Side-chain swaps in an antibody against a DUF6894 protein

The target is a DUF6894 domain-containing protein from Phyllobacterium: MPTYRFEFHEALRTCAVRGIKLDDDETATAEAVQTAEEMLLDGVVDDFDRFDWAIKIFNQSDEAHAVAVIRFSDIAVSKHRS

The starting antibody Fv, numbered sequentially along each chain: VH: EVQLVQSGPELKKPGASVKVSCKASGYNFTYSLINWVRQAPGQGLEWMGWIFPKFGFTTYADDFKGRFVFSLDTSVSTAYLQISSLKAEDTAVYYCERWSSRSNWGQGTLVTVSS VL: DIQVTQSPSSLSASVGDRVTITCITSTDIGTKLNWYQQKPGKVPKLLISGASTLLPGVPSRFSGSGSGTDFTLTISSLQPEDVATYYCLQEYDETWTFGQGTKVEIK

A model of the two together, with the target as the first chain:
Amino acid sequence: MPTYRFEFHEALRTCAVRGIKLDDDETATAEAVQTAEEMLLDGVVDDFDRFDWAIKIFNQSDEAHAVAVIRFSDIAVSKHRS
Amino acid sequence: EVQLVQSGPELKKPGASVKVSCKASGYNFTYSLINWVRQAPGQGLEWMGWIFPKFGFTTYADDFKGRFVFSLDTSVSTAYLQISSLKAEDTAVYYCERWSSRSNWGQGTLVTVSS
Amino acid sequence: DIQVTQSPSSLSASVGDRVTITCITSTDIGTKLNWYQQKPGKVPKLLISGASTLLPGVPSRFSGSGSGTDFTLTISSLQPEDVATYYCLQEYDETWTFGQGTKVEIK
């Protein structure tokens, strides 16, 4: 089972969680999208802060390139509530 | 409004254990990491580590690996710091901080360890 | 762990003086450095993130600069309400480090 690193970018502050075991890159991307959607639903983010927020996902077997970059600005307000 | 409310002051003897709580409200507890920060009397801030509730993952600064354990209860949106085998040098204020672009701090919990 | 050396450990200055506080890191951290203010008896407050970006509500007399290993917090005209201890925090990797702090007092 591959391991993933999730980088949380909350404006100019970042942290990373390593060693997350998920089935594949598609599953890791879906997990990151769900995480971003849940963070938006509960009002964790100011409107301005949310445009700078992102989750980047790396497969730890190939960390040169992100598997996905989930930008909070790309999650449509009406769509993330469905 | 984001709030972090910590448990009250503790007076302990060396060798005992203590568990400090940090109850969060006003945001989704599961998706924001919580830092723990120590400040001994008259001293500077020391980063102890963090816990990320979504995955239950923890990171500890080197000086805090061992007797210091972070945990959480997501059903009550609460993070915990447990310190075992208390020593006099553990006397300090312990803060929880929600890591975010705005940074939110608990009020601090004074733990006093005296013989 | 990345070492952070903050200087000076304390300073005393007059109202209106320019105050400069520095943090030097043991490795290149890009701009992953924050500045905090802790007034006597209060909890810490984030002033600056990303080395140079002021948080909302922070007076414009505060500024931050630097990248790599050398970082500076400047108070352009010290005011009585700026009496506090100031800390930098590096957030570059999985483990983070506060500077030792700089206590700022009025002469």

Every structure here is a prediction, and every effect on binding is computed from the modelled interface rather than measured.

The first mutant makes the light-chain swap T53G in CDR-L2, where the threonine rests against target L12. Computed binding goes up, and this becomes the running best. Glycine only grazes that leucine, and light-chain K32 loses a hydrogen bond to target T14, so the contacts do not explain the gain.

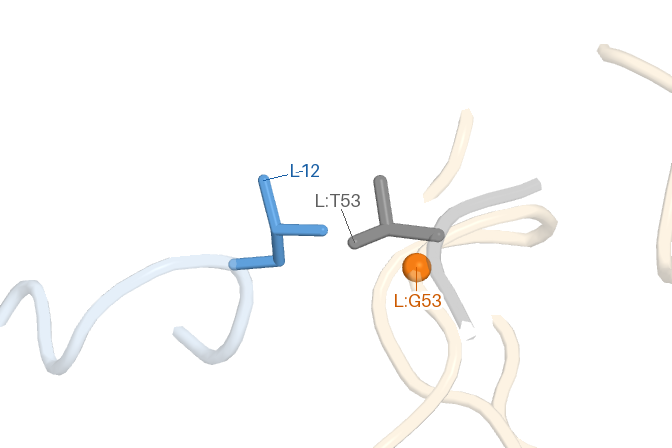
Light-chain T53G beside target L12, with the old side chain in gray, the new one in orange and the target in blue. Throughout, dashed lines are the polar contacts of just the one model drawn; some don't hold up in repeat predictions, and the text doesn't count them.

Heavy-chain Y27L replaces a CDR-H1 tyrosine that just brushes target D42. The mutant is a poorer predicted binder and is dropped. Leucine finds no lasting partner, and heavy-chain S101 loses its contact with target W53, suggesting an indirect effect on how the loops sit.

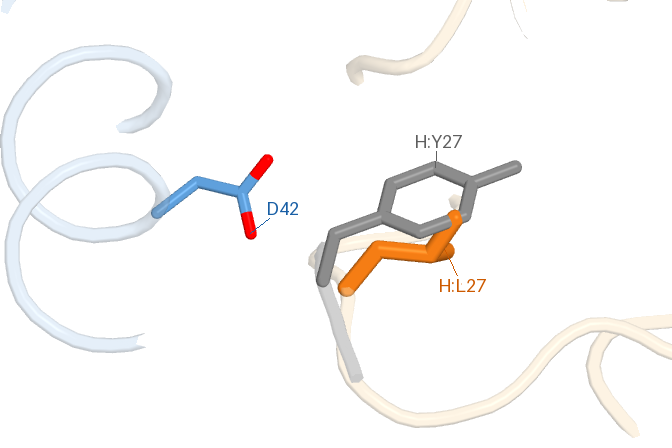
Heavy-chain Y27L with target D42.

Heavy-chain Y27W puts a larger ring in place of the same tyrosine near target D42. Computed binding holds level, so tyrosine stays. Tryptophan makes a similar glancing contact. Since it is tolerated and leucine is not, an aromatic ring here may help support the loop.

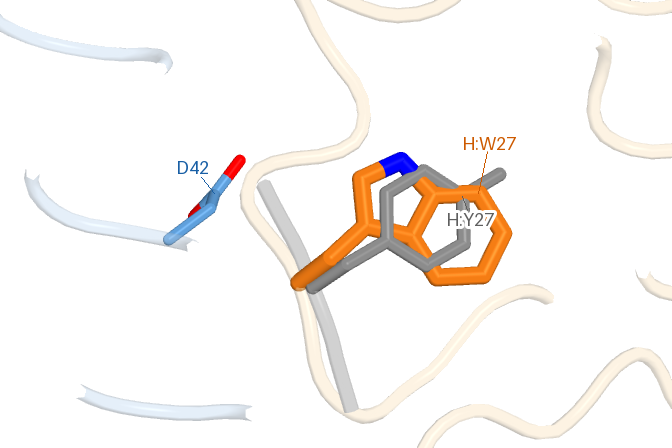
Heavy-chain Y27W with target D42.

In CDR-H2, heavy-chain F57L shrinks a side chain lying along target strand residues V17, R18, G19 and I20. The swap is predicted to boost binding and joins the running best. Leucine keeps only target V17 and I20, the hydrophobic pair, which it may fit more comfortably than a rigid ring does.

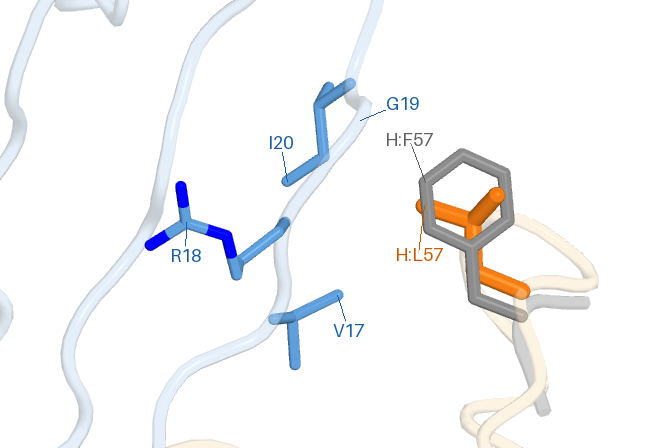
Heavy-chain F57L with target V17, R18, G19 and I20.

Heavy-chain S101A removes a hydroxyl in CDR-H3, where the serine touches target E10 and W53 and hydrogen-bonds to that glutamate through its backbone. Predicted binding is essentially unchanged, and the swap is set aside. Alanine preserves these contacts and adds target F48, so the hydroxyl appears dispensable.

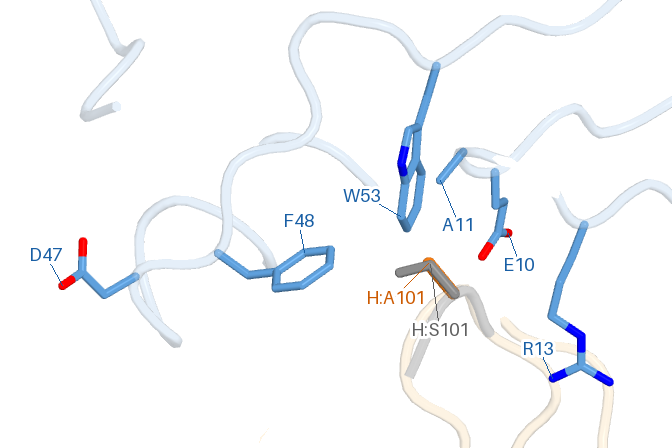
Heavy-chain S101A with target residues including E10, F48 and W53.

Heavy-chain G26D adds a charge at a CDR-H1 position with no persistent target contact. The mutant is neither a better nor a poorer predicted binder, so glycine remains. Aspartate skims target V45, and heavy-chain R98 gains a salt bridge to target D46, which apparently adds little.

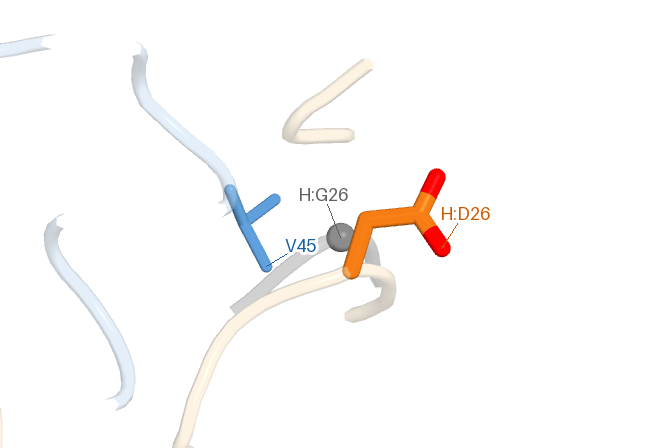
Heavy-chain G26D with target V45.

Nearby, heavy-chain N28G strips the side chain from a residue whose backbone hydrogen-bonds to target D42. Computed binding stays about the same, and the running best keeps asparagine. Glycine lightly touches target D42 and V44, while light-chain P56 settles against target F48, perhaps offsetting the lost bond.

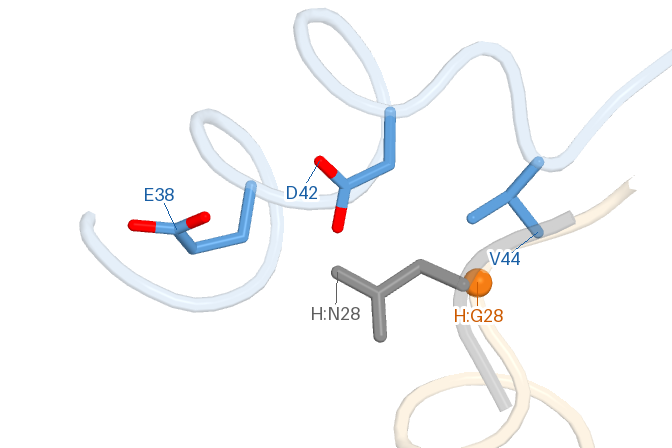
Heavy-chain N28G with target E38, D42 and V44.

Light-chain E91N neutralizes a CDR-L3 glutamate that forms a salt bridge with target R13. This is predicted to diminish binding and is not kept. Asparagine hydrogen-bonds to the backbone of target T14 instead, and heavy-chain W99 loses its packing against target E10 and T14. A neutral hydrogen bond seems a poor substitute for the charge pair.

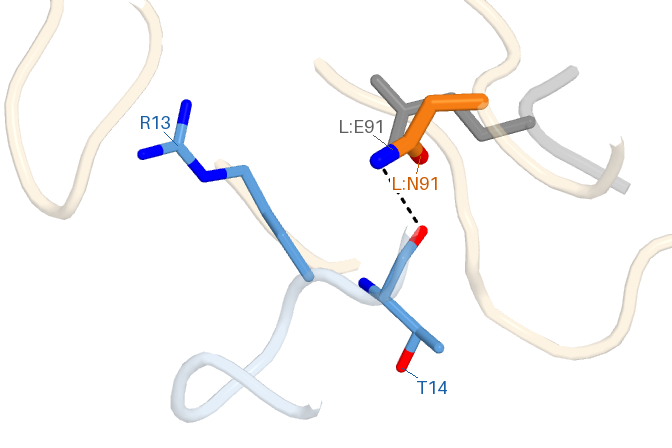
Light-chain E91N with target R13 and T14.

The next mutant combines heavy-chain L57Q with light-chain S49I, E91D and W96Y. On the target, the leucine contacts V17 and I20, the framework serine touches R13, the glutamate pairs with R13, and the CDR-L3 tryptophan lies against C15. Computed binding goes down, and all four swaps are discarded.

Glutamine keeps the leucine's partners and bonds to the backbone of target R18, isoleucine shifts to target L12, aspartate retains the salt bridge, and tyrosine scarcely reaches target C15. Heavy-chain E97 loses its salt bridge to target R13, while heavy-chain W99 and S101 lose interactions with target E10. A disturbed CDR-H3 may be the cause, but no single swap can be blamed.

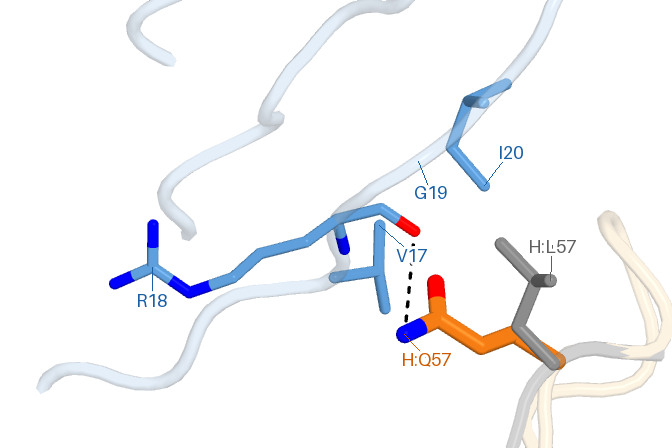
Heavy-chain L57Q with target V17, R18, G19 and I20.

Another mutant joins heavy-chain S100G and R102I to light-chain G50E and W96Y. The serine's backbone bonds to target R13, the arginine has no regular partner, the glycine brushes target L12, and the tryptophan meets target C15. The result is a comparable predicted binder, leaving the running best as it is.

The backbone bond survives, isoleucine reaches target F48, and glutamate touches target L12 and bonds to target T14. Light-chain K32 and D93 also gain polar contacts. However, tyrosine again makes little contact with target C15, and heavy-chain L57 slips off target V17. Gains and losses may cancel.

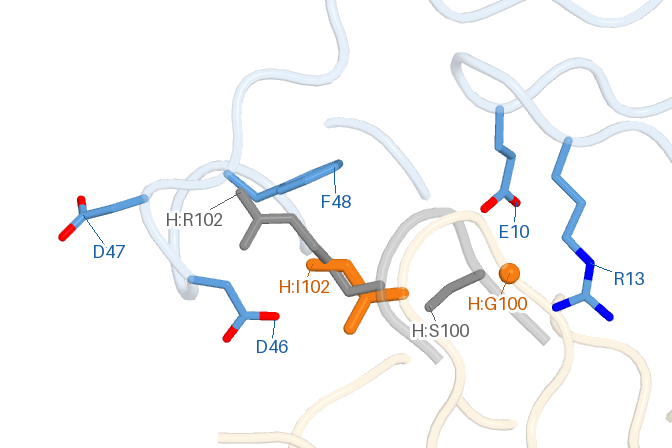
Heavy-chain S100G and R102I with target residues including R13, D46 and F48.

Heavy-chain W50D, F52L, F55K and R102H come together next. In CDR-H2, the tryptophan covers target V17, the first phenylalanine target F8 and V17, and the second target F6, I20 and E31. The CDR-H3 arginine has no stable contact. This mutant is a far poorer predicted binder and is rejected. It cannot be placed reliably on the target, so its contacts are unknown. Replacing aromatic rings with smaller or charged groups over a hydrophobic patch is a plausible cause, though the swaps cannot be separated.

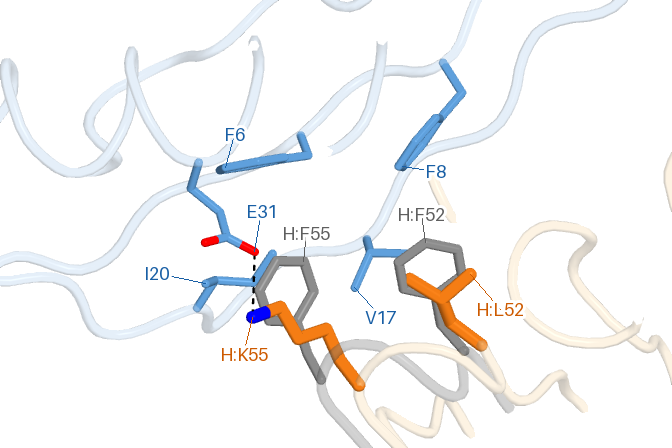
Heavy-chain F55K and F52L with target F6, F8, V17, I20 and E31.

Heavy-chain W99D puts an acid in place of a CDR-H3 ring spanning target E10, R13, T14 and C15. Computed binding falls, so tryptophan stays. Aspartate forms a salt bridge with target R13, but heavy-chain E97 loses its own, and the backbone bonds from heavy-chain S100 and S101 disappear. New contacts here and elsewhere apparently cannot replace the ring's broad surface.

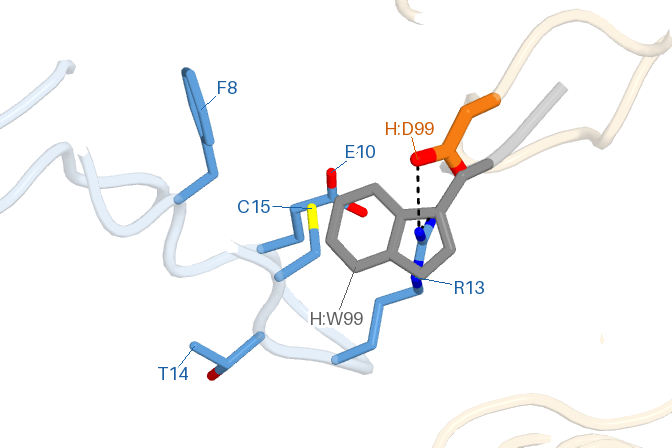
Heavy-chain W99D with target F8, E10, R13, T14 and C15.

Light-chain K32Q changes a CDR-L1 lysine that now only skims target T14. The mutant is a better predicted binder and becomes the running best. Glutamine nestles against that threonine and hydrogen-bonds to its backbone. Heavy-chain W99 gains target F8, although heavy-chain L57 loses target V17. An amide, able to donate and accept hydrogen bonds, probably suits this strand better than a long charged side chain.

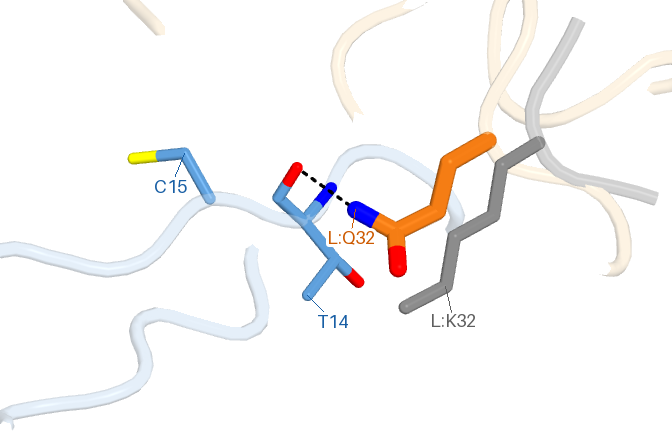
Light-chain K32Q with target T14 and C15.

Heavy-chain W99P replaces the tryptophan that now contacts target F8, E10, R13, T14 and C15. The swap is predicted to diminish binding sharply and is dropped. Proline offers only a backbone hydrogen bond to target R13, which loses its contacts with heavy-chain E97 and light-chain S49. As with aspartate, the missing bulk is the likely problem, and proline may also constrain the loop.

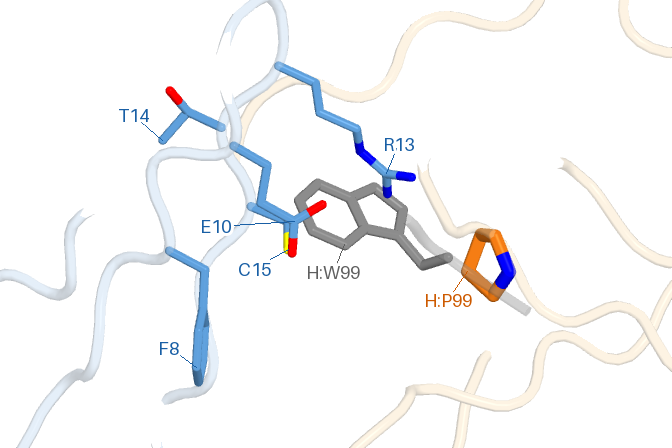
Heavy-chain W99P with target F8, E10, R13, T14 and C15.

The next mutant carries heavy-chain F55Y, S100W and S101A with light-chain N34D. The phenylalanine sits against target F6 and I20. The serines make backbone bonds to target R13 and E10 respectively, the second also touching target W53, and the CDR-L1 asparagine grazes target R13. Computed binding rises, and all four swaps enter the running best.

Tyrosine leaves target F6 but keeps I20 and hydrogen-bonds to target E31. Tryptophan and alanine preserve the backbone bonds while pressing against target F48 and W53. Aspartate forms a salt bridge to target R13 as heavy-chain E97 loses one. Added aromatic packing and new polar pairings may both contribute. Heavy-chain S101A made no clear difference alone, and the other swaps are not tested separately.

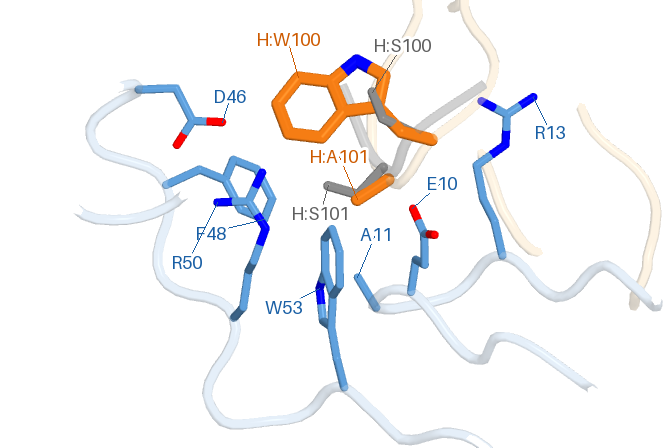
Heavy-chain S101A and S100W with target residues including E10, R13, F48 and W53.

This mutant is the best overall, a far better predicted binder than the start, with a confidently modelled interface. It carries heavy-chain F55Y, F57L, S100W and S101A, and light-chain K32Q, N34D and T53G.

Its sequence is: VH: EVQLVQSGPELKKPGASVKVSCKASGYNFTYSLINWVRQAPGQGLEWMGWIFPKYGLTTYADDFKGRFVFSLDTSVSTAYLQISSLKAEDTAVYYCERWWARSNWGQGTLVTVSS VL: DIQVTQSPSSLSASVGDRVTITCITSTDIGTQLDWYQQKPGKVPKLLISGASGLLPGVPSRFSGSGSGTDFTLTISSLQPEDVATYYCLQEYDETWTFGQGTKVEIK

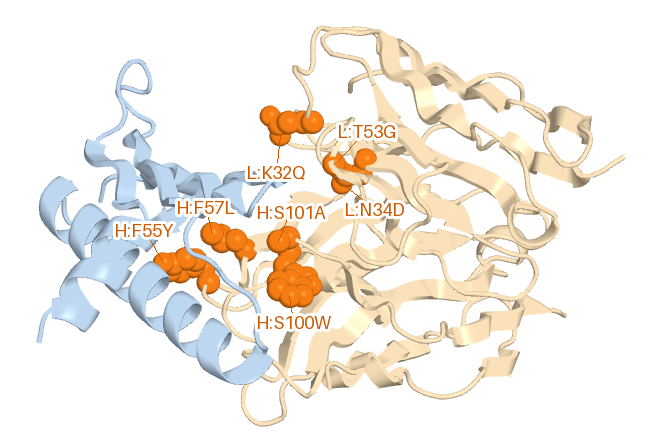
The whole final complex, with the target in pale blue, the antibody in pale orange and side chains that differ from the start as orange spheres.

The predictions favor a binder that surrounds target R13 with acidic partners, here light-chain E91 and D34, and with backbone hydrogen bonds from CDR-H3. They favor a broad ring at heavy-chain 99, across target R13 to C15. In the best design, nonpolar side chains at heavy-chain 100 and 101 also cover target F48 and W53.

The target's hydrophobic patch of F8, V17 and I20 appears to want aromatics at heavy-chain 50, 52 and 55, with leucine at 57, while heavy-chain K54 and Y55 supply polar partners for target E31. Glutamine is preferred at light-chain 32, glycine at light-chain 53, and an aromatic at heavy-chain 27, though the contacts explain the last two poorly.

The predictions argue against neutralizing light-chain E91, shrinking heavy-chain W99, or replacing the CDR-H2 aromatics together with smaller or charged residues. An extra salt bridge or hydrogen bond is not expected to help when it comes at the cost of this central packing.